# A nanobody interface on a Lacimicrobium ferredoxin-type protein

The surface covered by the binder lies on a 2Fe-2S ferredoxin-type domain-containing protein from Lacimicrobium. It takes in strands from both ends of the target chain, their neighbouring loops and a short helical stretch.

Target sequence: MTAIRFIQPDGNAITINAESGVSLMVAAQENDLPGMAAICGGCCSCGTCHVQLPPESAEKVPAPYVGEQQILAQLPTATSGSRLACQVVVTDALENISVQLLEP

Starting nanobody (VHH): DVQLVESGGGVVQPGGSLRLSCVASGYDFSYLFMGWYRQAPGKEREKVAHITIYGHASYADSAKGRFTISRDESKNTVYLQMNSLRPEDTAAYYCRALPWYTLGDYWGQGTLVTVSS

Computed backbone of the complex, before any changes:
């Protein structure tokens, strides 16, 4: 189990315990977090699962594929720490981090 | 331990402006999620604004267009510029910090803002 804090777009912070091997999107949905709408079902075709990761965490996850990069480039709030939650797999390396959920 | 010290509260007439400051210490400020909350007498504490380490600001509907949150890394300070103040903005305003690599959740002691004619 890996403890991850999700900061909602409204500023509400919710800490969940996620299993290693599931995506951030799946972990958030299993805990009924708002803002993780899964409109596209996690197929990386929309920006509804946009999160910002801490800078050092980006080194601990695989780099985004071209498709993810293209979706992120279309989001007005995207930064160097932006990922789609469906593409980020939970591992022990992410223990105790906070991630910021952003509005689509 | 993060310590937060608010300042800048006071009494102001409707339509006036105030700038709140919150100085953070005890943690690397560049890794603090920062926010402003307020609590009017007899009401629950509510979000006013927050700002991420990447500079992304978000506002409650009641604050949009009137308040601006900003951060100054050189002074370890987050600000709330409040313009066009209304009597309903009267509350104790609290600074909040969430470190991004720990699960801590820290609050200041608050600064009082009173908007009255």
């Amino acid at each position: 189990m890996t403890a991850i804090r999700f900061i909602q777009p409204d500023g509400n912070a919710i800490t969940i315990n996620a299993e290693s091997g599931v995506s951030l999107m799946v972990a958030a949905q299993e805990n009924d977090l708002p803002g993780m709408a899964a409109i596209c079902g996690g197929c990386c075709s929309c920006g509804t699962c946009h999160v910002q990761l801490p800078p050092e965490s980006a080194e601990k996850v695989p780099a985004p594929y071209v498709g993810e990069q293209q979706i992120l480039a279309q989001l007005p709030t995207a930064t160097s720490g932006s990922r789609l939650a469906c593409q980020v797999v939970v591992t022990d390396a992410l223990e105790n981090i906070s991630v910021q959920l952003l509005e689509p | 331990d993060v310590q937060l010290v608010e300042s800048g509260g006071g009494v102001v007439q409707p339509g006036g402006s105030l700038r709140l400051s919150c100085v953070a210490s005890g943690y690397d400020f560049s890794y603090l999620f920062m926010g402003w909350y307020r609590q009017a007498p007899g009401k629950e504490r509510e979000k006013v604004a927050h700002i991420t380490i990447y500079g992304h600001a978000s506002y409650a509907d009641s604050a949009k267009g009137r308040f601006t949150i900003s951060r100054d890394e050189s002074k370890n300070t987050v600000y709330l510029q409040m313009n066009s103040l209304r009597p309903e903005d009267t509350a104790a305003y609290y600074c909040r910090a969430l470190p991004w690599y720990t699960l801590g959740d820290y609050w200041g002691q608050g600064t009082l803002v009173t908007v009255s004619s």

Residues are numbered sequentially along each chain, not by an antibody scheme. All structures and outcomes were computed, so effects on binding are predictions and not measurements. Each variant was made from, and compared with, the current lead, initially the starting nanobody. Replacements are always in the binder, and target residues are labelled as such.

## CDR3 and the target's strands

The variant with F33Y and P99H scored below the starting design. F33 had rested on target I7, and the backbone of P99 had hydrogen-bonded to target R5. No reliable complex was predicted, leaving the effect of either larger side chain unknown.

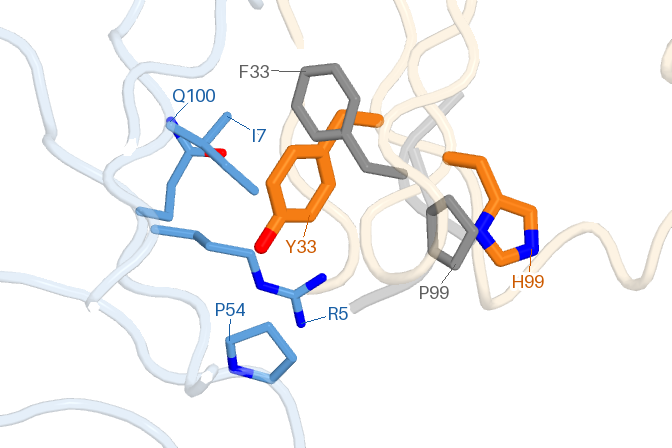
F33Y and P99H near target R5, I7 and Q100, with old side chains gray, new ones orange and target residues blue. The close-ups each come from a single predicted structure, whose polar contacts are dashed; only those that persist from model to model count as bonds in the text.

Y101L with G104N also scored below the start. Y101 had lain against target P54 and E56, bonding to the E56 backbone, while the G104 backbone had bonded to target R5. Leucine lacks tyrosine's hydroxyl and asparagine is less flexible than glycine, but the pose was too uncertain to test either explanation.

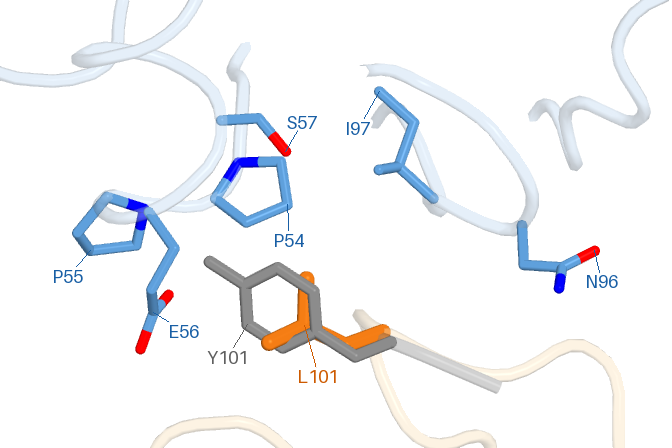
Y101L near target P54, E56 and N96.

Combining H50Y and W100H gave a score below the start and no dependable pose. H50 had only grazed the loop around target D10. W100 had covered target Q52, L53, P54, S98 and Q100, a patch that a smaller, polar ring may have suited poorly.

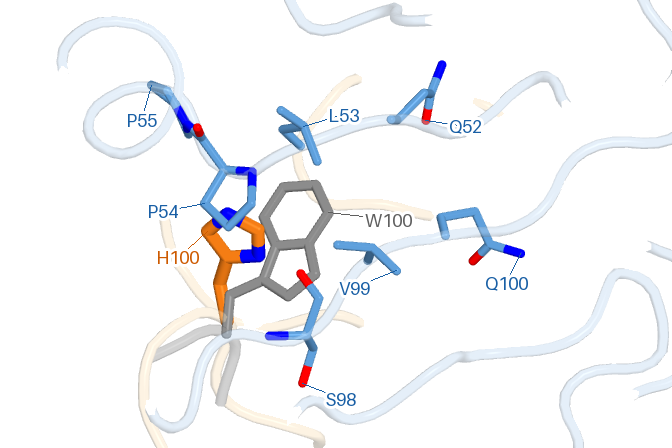
W100H, laid onto the earlier pose, near target Q52, P54 and S98.

W100L with Y101N scored far above the start and became the current lead. L100 kept the backbone hydrogen bond to target S98 and packed against P54 and S98. N101 only brushed the surface Y101 had occupied, and binder F33 gained contact with target Q100. Removing two bulky rings may have let the loop seat better, although neither replacement was tested alone.

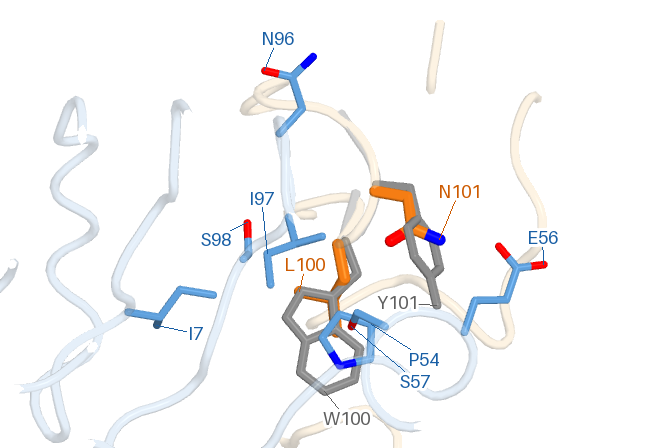
W100L and Y101N near target P54, E56 and S98.

## CDR2 and CDR3 around target Q52

Y54W, N101S and T102V together scored far below the current lead. W54 reached target P55 but lost tyrosine's hydrogen bond to the target L53 backbone. S101 bonded to target E56, and V102 preserved the backbone bond to target R5. Binder L103, however, lost its own bond to R5 and its packing on target T15, suggesting that CDR3 had been disturbed.

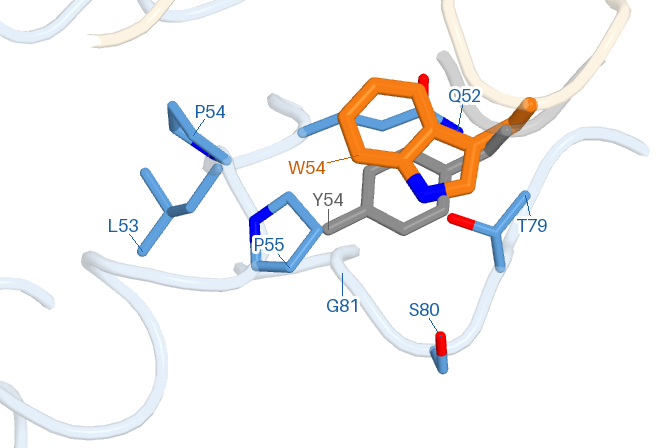
Y54W near target Q52, L53, P55 and T79.

A variant carrying Y54L, L98I and P99Y fell far below the current lead. Y54 had packed on target Q52, T79 and G81, L98 on target R5 and I7, and P99 had bonded to R5. With no credible pose, the loss could not be traced to one site.

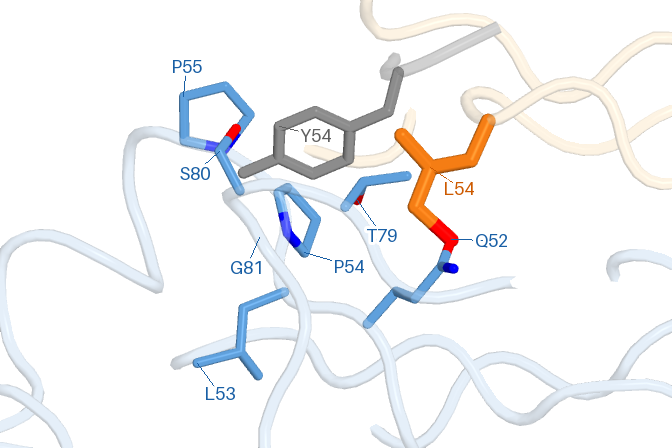
Y54L near target Q52, L53 and T79.

I53A with Y54Q scored below the current lead. Alanine gave up isoleucine's contact with target P55. Q54 hydrogen-bonded to target Q52 but no longer reached L53, T79 or G81, so the new polar contact apparently did not repay the lost coverage.

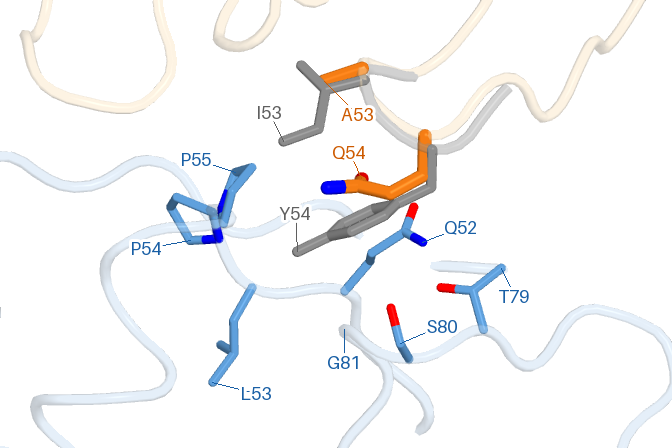
I53A and Y54Q near target Q52, P55 and T79.

The score for T52L, L103N and G104Y was far below that of the current lead, and the binder could not be placed reliably. Leucine removed the T52 hydroxyl that could bond to target Q52, and asparagine replaced a nonpolar side chain lying on target T15 and N96. Tyrosine added bulk where the G104 backbone had met target R5.

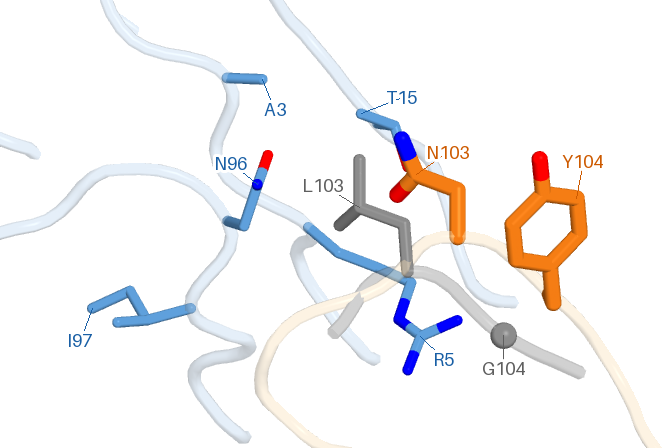
L103N and G104Y, laid onto the earlier pose, near target R5, T15 and N96.

P99W, L100K and T102Q likewise scored far below the current lead, without a trustworthy pose. All three original residues had made backbone hydrogen bonds, P99 and T102 to target R5 and L100 to target S98. Larger side chains may have upset the loop shape behind those bonds.

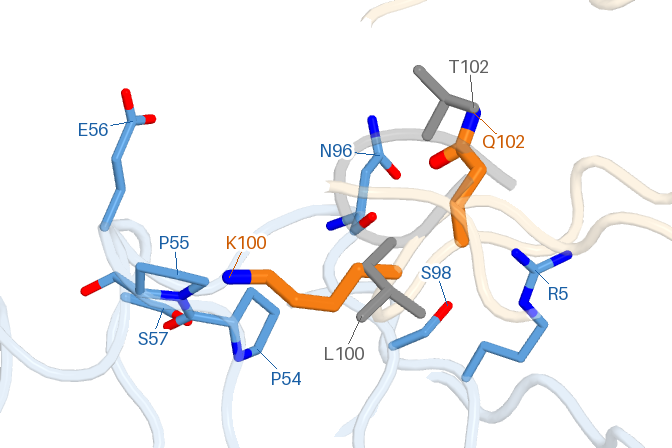
L100K and T102Q, laid onto the earlier pose, near target R5, P54 and S98.

Y54F paired with N101Y came in far below the current lead. Lacking the hydroxyl, F54 lost the bond to target L53 and touched only Q52. The restored Y101 packed on target P54 and I97 and bonded to the E56 backbone, but binder Y31, F33 and H56 each lost packing elsewhere.

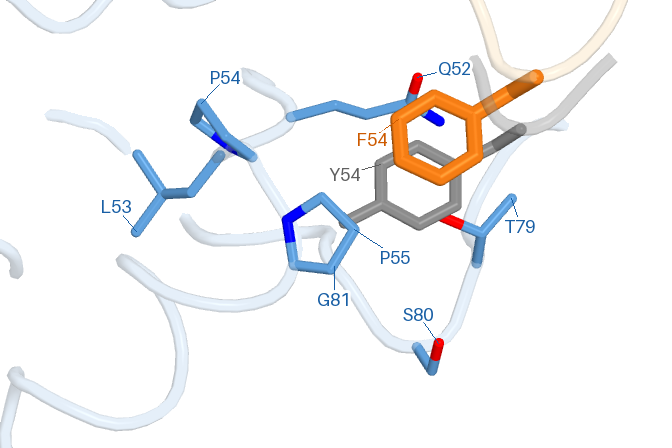
Y54F near target Q52, L53 and T79.

## The flanks at target R5 and E56

F33S, T102D and G104D scored above the current lead and were carried forward. S33 still touched target I7 and now hydrogen-bonded to target Q100. The D102 backbone bonded to target S98 in place of R5, while D104 kept the backbone bond to R5. Binder Y27 gained a bond to target E56, though I53 left target P55. Added negative charge may have suited the arginine, but neither new aspartate formed a salt bridge.

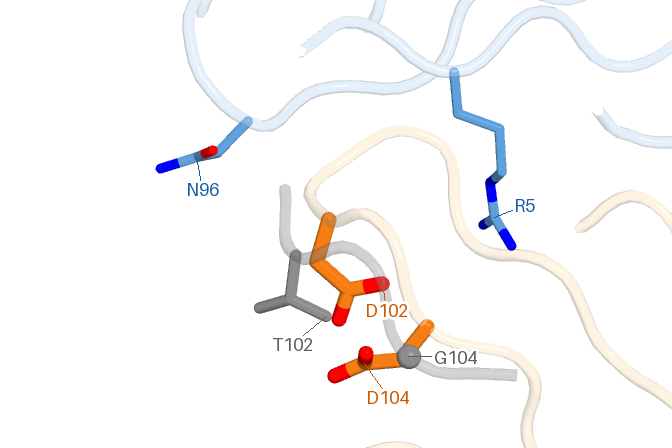
T102D and G104D near target R5 and N96.

Y54V with L98Y scored below the new lead. Position 54 now faced target T77 and L102, and valine kept both contacts. Y98 extended leucine's packing to target A13 and bonded to the target G11 backbone. Binder R96 lost its bond to G11, perhaps displaced by the ring, and H56 lost one to target E103.

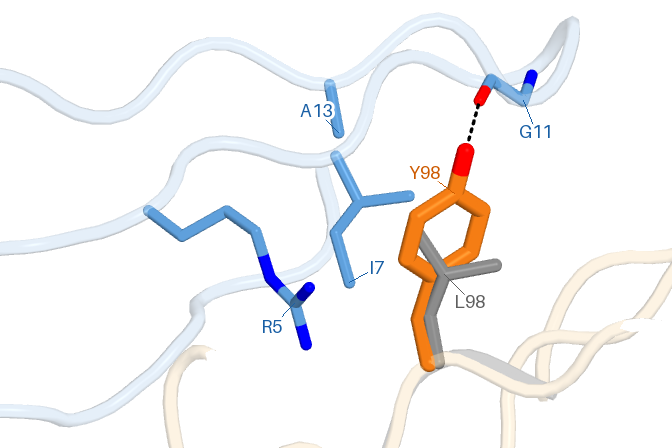
L98Y near target R5, I7, G11 and A13.

Pairing Y27H with L98Y put the score far below the current lead. Y27 had packed against and bonded to target E56, which the shorter histidine may not have reached. No firm pose emerged, so this could not be separated from the added bulk beside target R5 and I7.

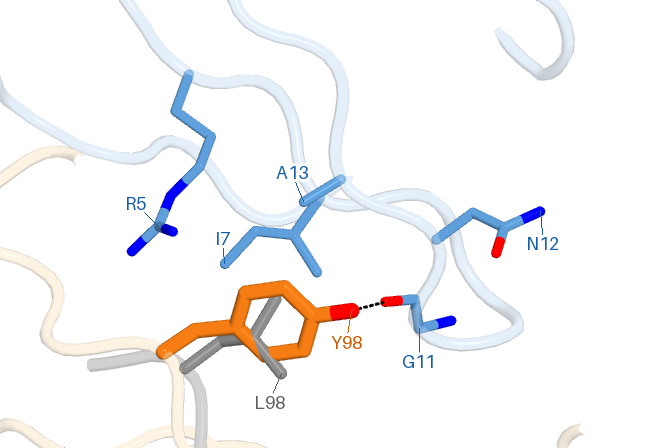
L98Y near target R5, I7 and N12.

N101E with D102T scored below the current lead. T102 made backbone bonds to both target R5 and S98, and binder K47 gained a salt bridge with target D10. However, E101 put a negative charge beside target E56, where asparagine had been neutral, and Y27 lost its bond to E56. Repulsion was a plausible cause.

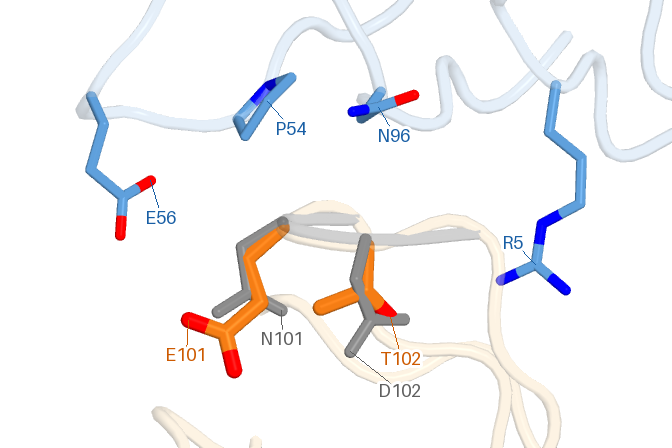
N101E and D102T near target R5 and E56.

## Contacts with the target's D10 loop and Q100 strand

The variant with H50N and I53T scored above the current lead and replaced it. N50 touched target D10 and G11 as histidine had. I53 had lain against target Q52 and Q100, whereas T53 hydrogen-bonded to Q52, a reasonable match of hydroxyl to amide. Binder Y31 also gained packing on target P54.

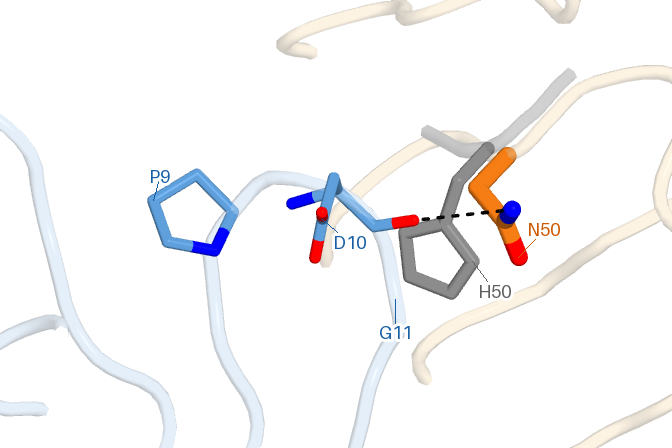
H50N near target P9, D10 and G11.

R96A with L100P scored far below the current lead and gave no convincing complex. R96 had scarcely reached target G11, but L100 had packed on target Q52, P54, S98 and Q100 and bonded to the S98 backbone. Proline has no backbone NH and constrains the chain, which could have disrupted that pairing.

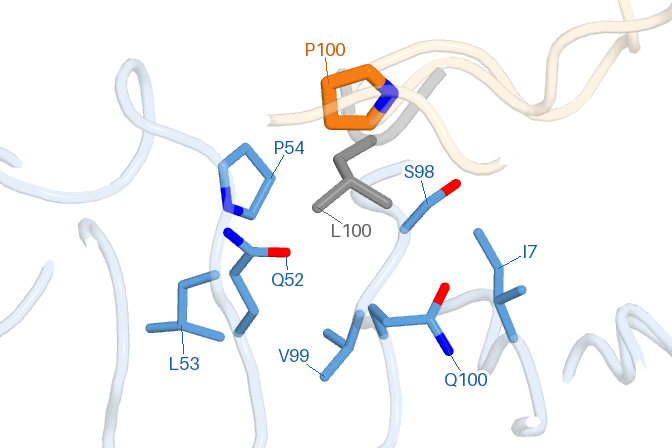
L100P near target Q52, P54, S98 and Q100.

Together, L100G and D105S also scored far below the current lead. Glycine removed the side chain covering target P54 and its neighbours, and serine could not retain the D105 salt bridge with target R5. Either loss might explain why no reliable pose was found.

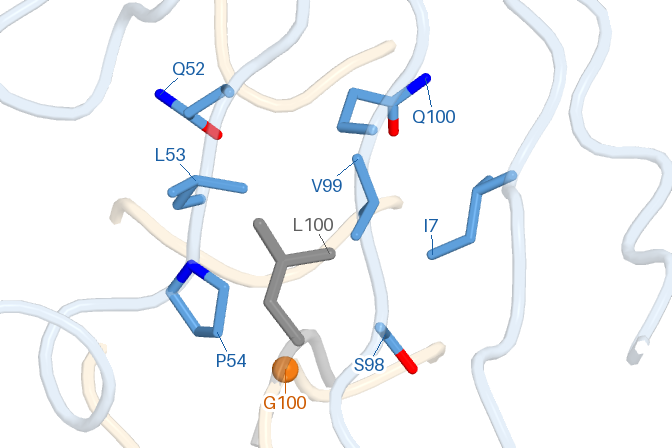
L100G near target Q52, P54, S98 and Q100.

L98M with P99W yielded a score far below the current lead. M98 kept leucine's packing on target R5 and I7 and added G11, while W99 retained the backbone bond to R5. These local contacts did not explain the drop. Farther away, binder Y27 lost target E56 and K47 lost a bond to target N12.

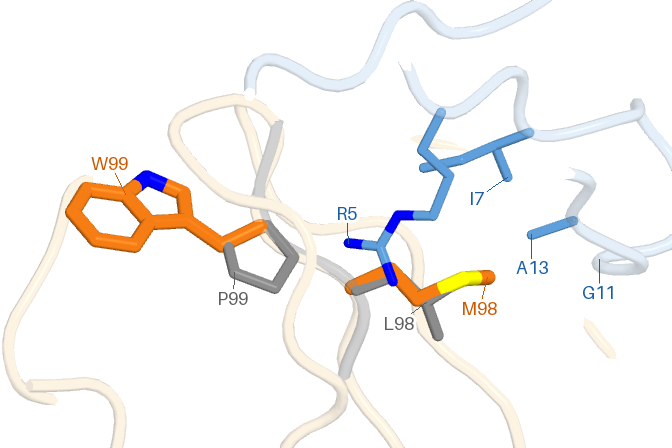
L98M and P99W near target R5, I7 and G11.

N50H with Y54T scored above the current lead and was kept. The restored histidine again touched target D10 and G11. Y54 had packed on target T77, Q100 and L102 and bonded to the E103 backbone, whereas T54 packed only on target T79 and L102. The contacts did not account for the gain.

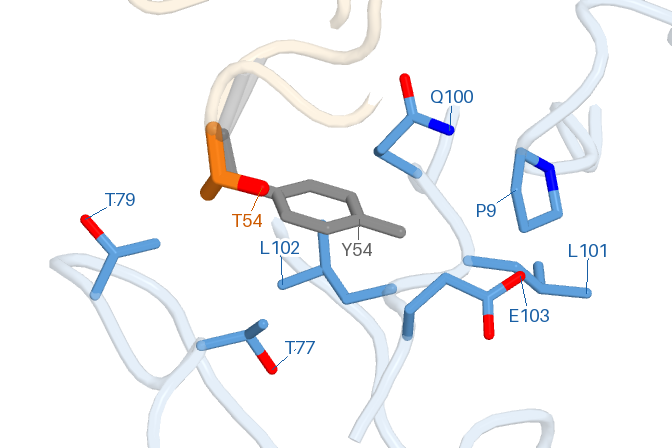
Y54T near target T77, T79, L102 and E103.

## The resulting interface

This variant was the best overall, scoring far above the start with a confidently predicted interface. It carried F33S, I53T, Y54T, W100L, Y101N, T102D and G104D.

Final sequence: DVQLVESGGGVVQPGGSLRLSCVASGYDFSYLSMGWYRQAPGKEREKVAHITTTGHASYADSAKGRFTISRDESKNTVYLQMNSLRPEDTAAYYCRALPLNDLDDYWGQGTLVTVSS

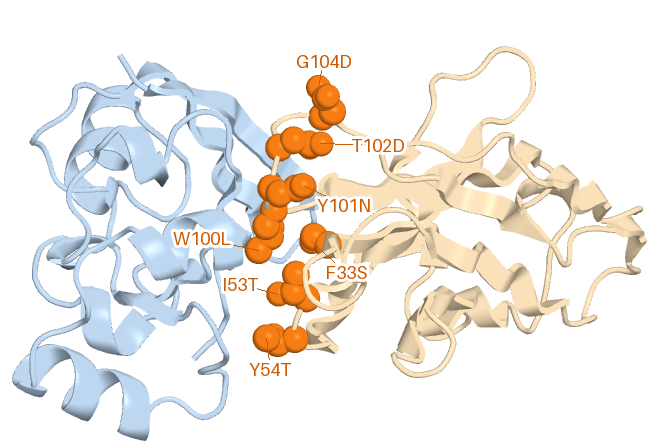
The final complex, with the target pale blue, the binder pale orange and side chains that differ from the start as orange spheres.

The predictions favored a CDR3 that gripped target R5 and S98 through backbone hydrogen bonds, supported by a salt bridge from D105 to R5. They favored leucines at binder positions 98, 100 and 103, covering target I7, P54 and T15 respectively, with proline at 99 and neutral asparagine at 101. Aspartates were accommodated at 102 and 104. Around this core, the preferred side chains carried hydroxyls: S33 for target Q100, T53 for target Q52, T54 beside target L102, and Y27 for target E56.

Because replacements were made in groups, the warnings are provisional. The predictions disfavored variants that replaced L98 or P99, put glycine, proline, lysine or histidine at binder position 100, or brought an acidic side chain close to target E56. Additional local contacts were not favored when established ones elsewhere were lost.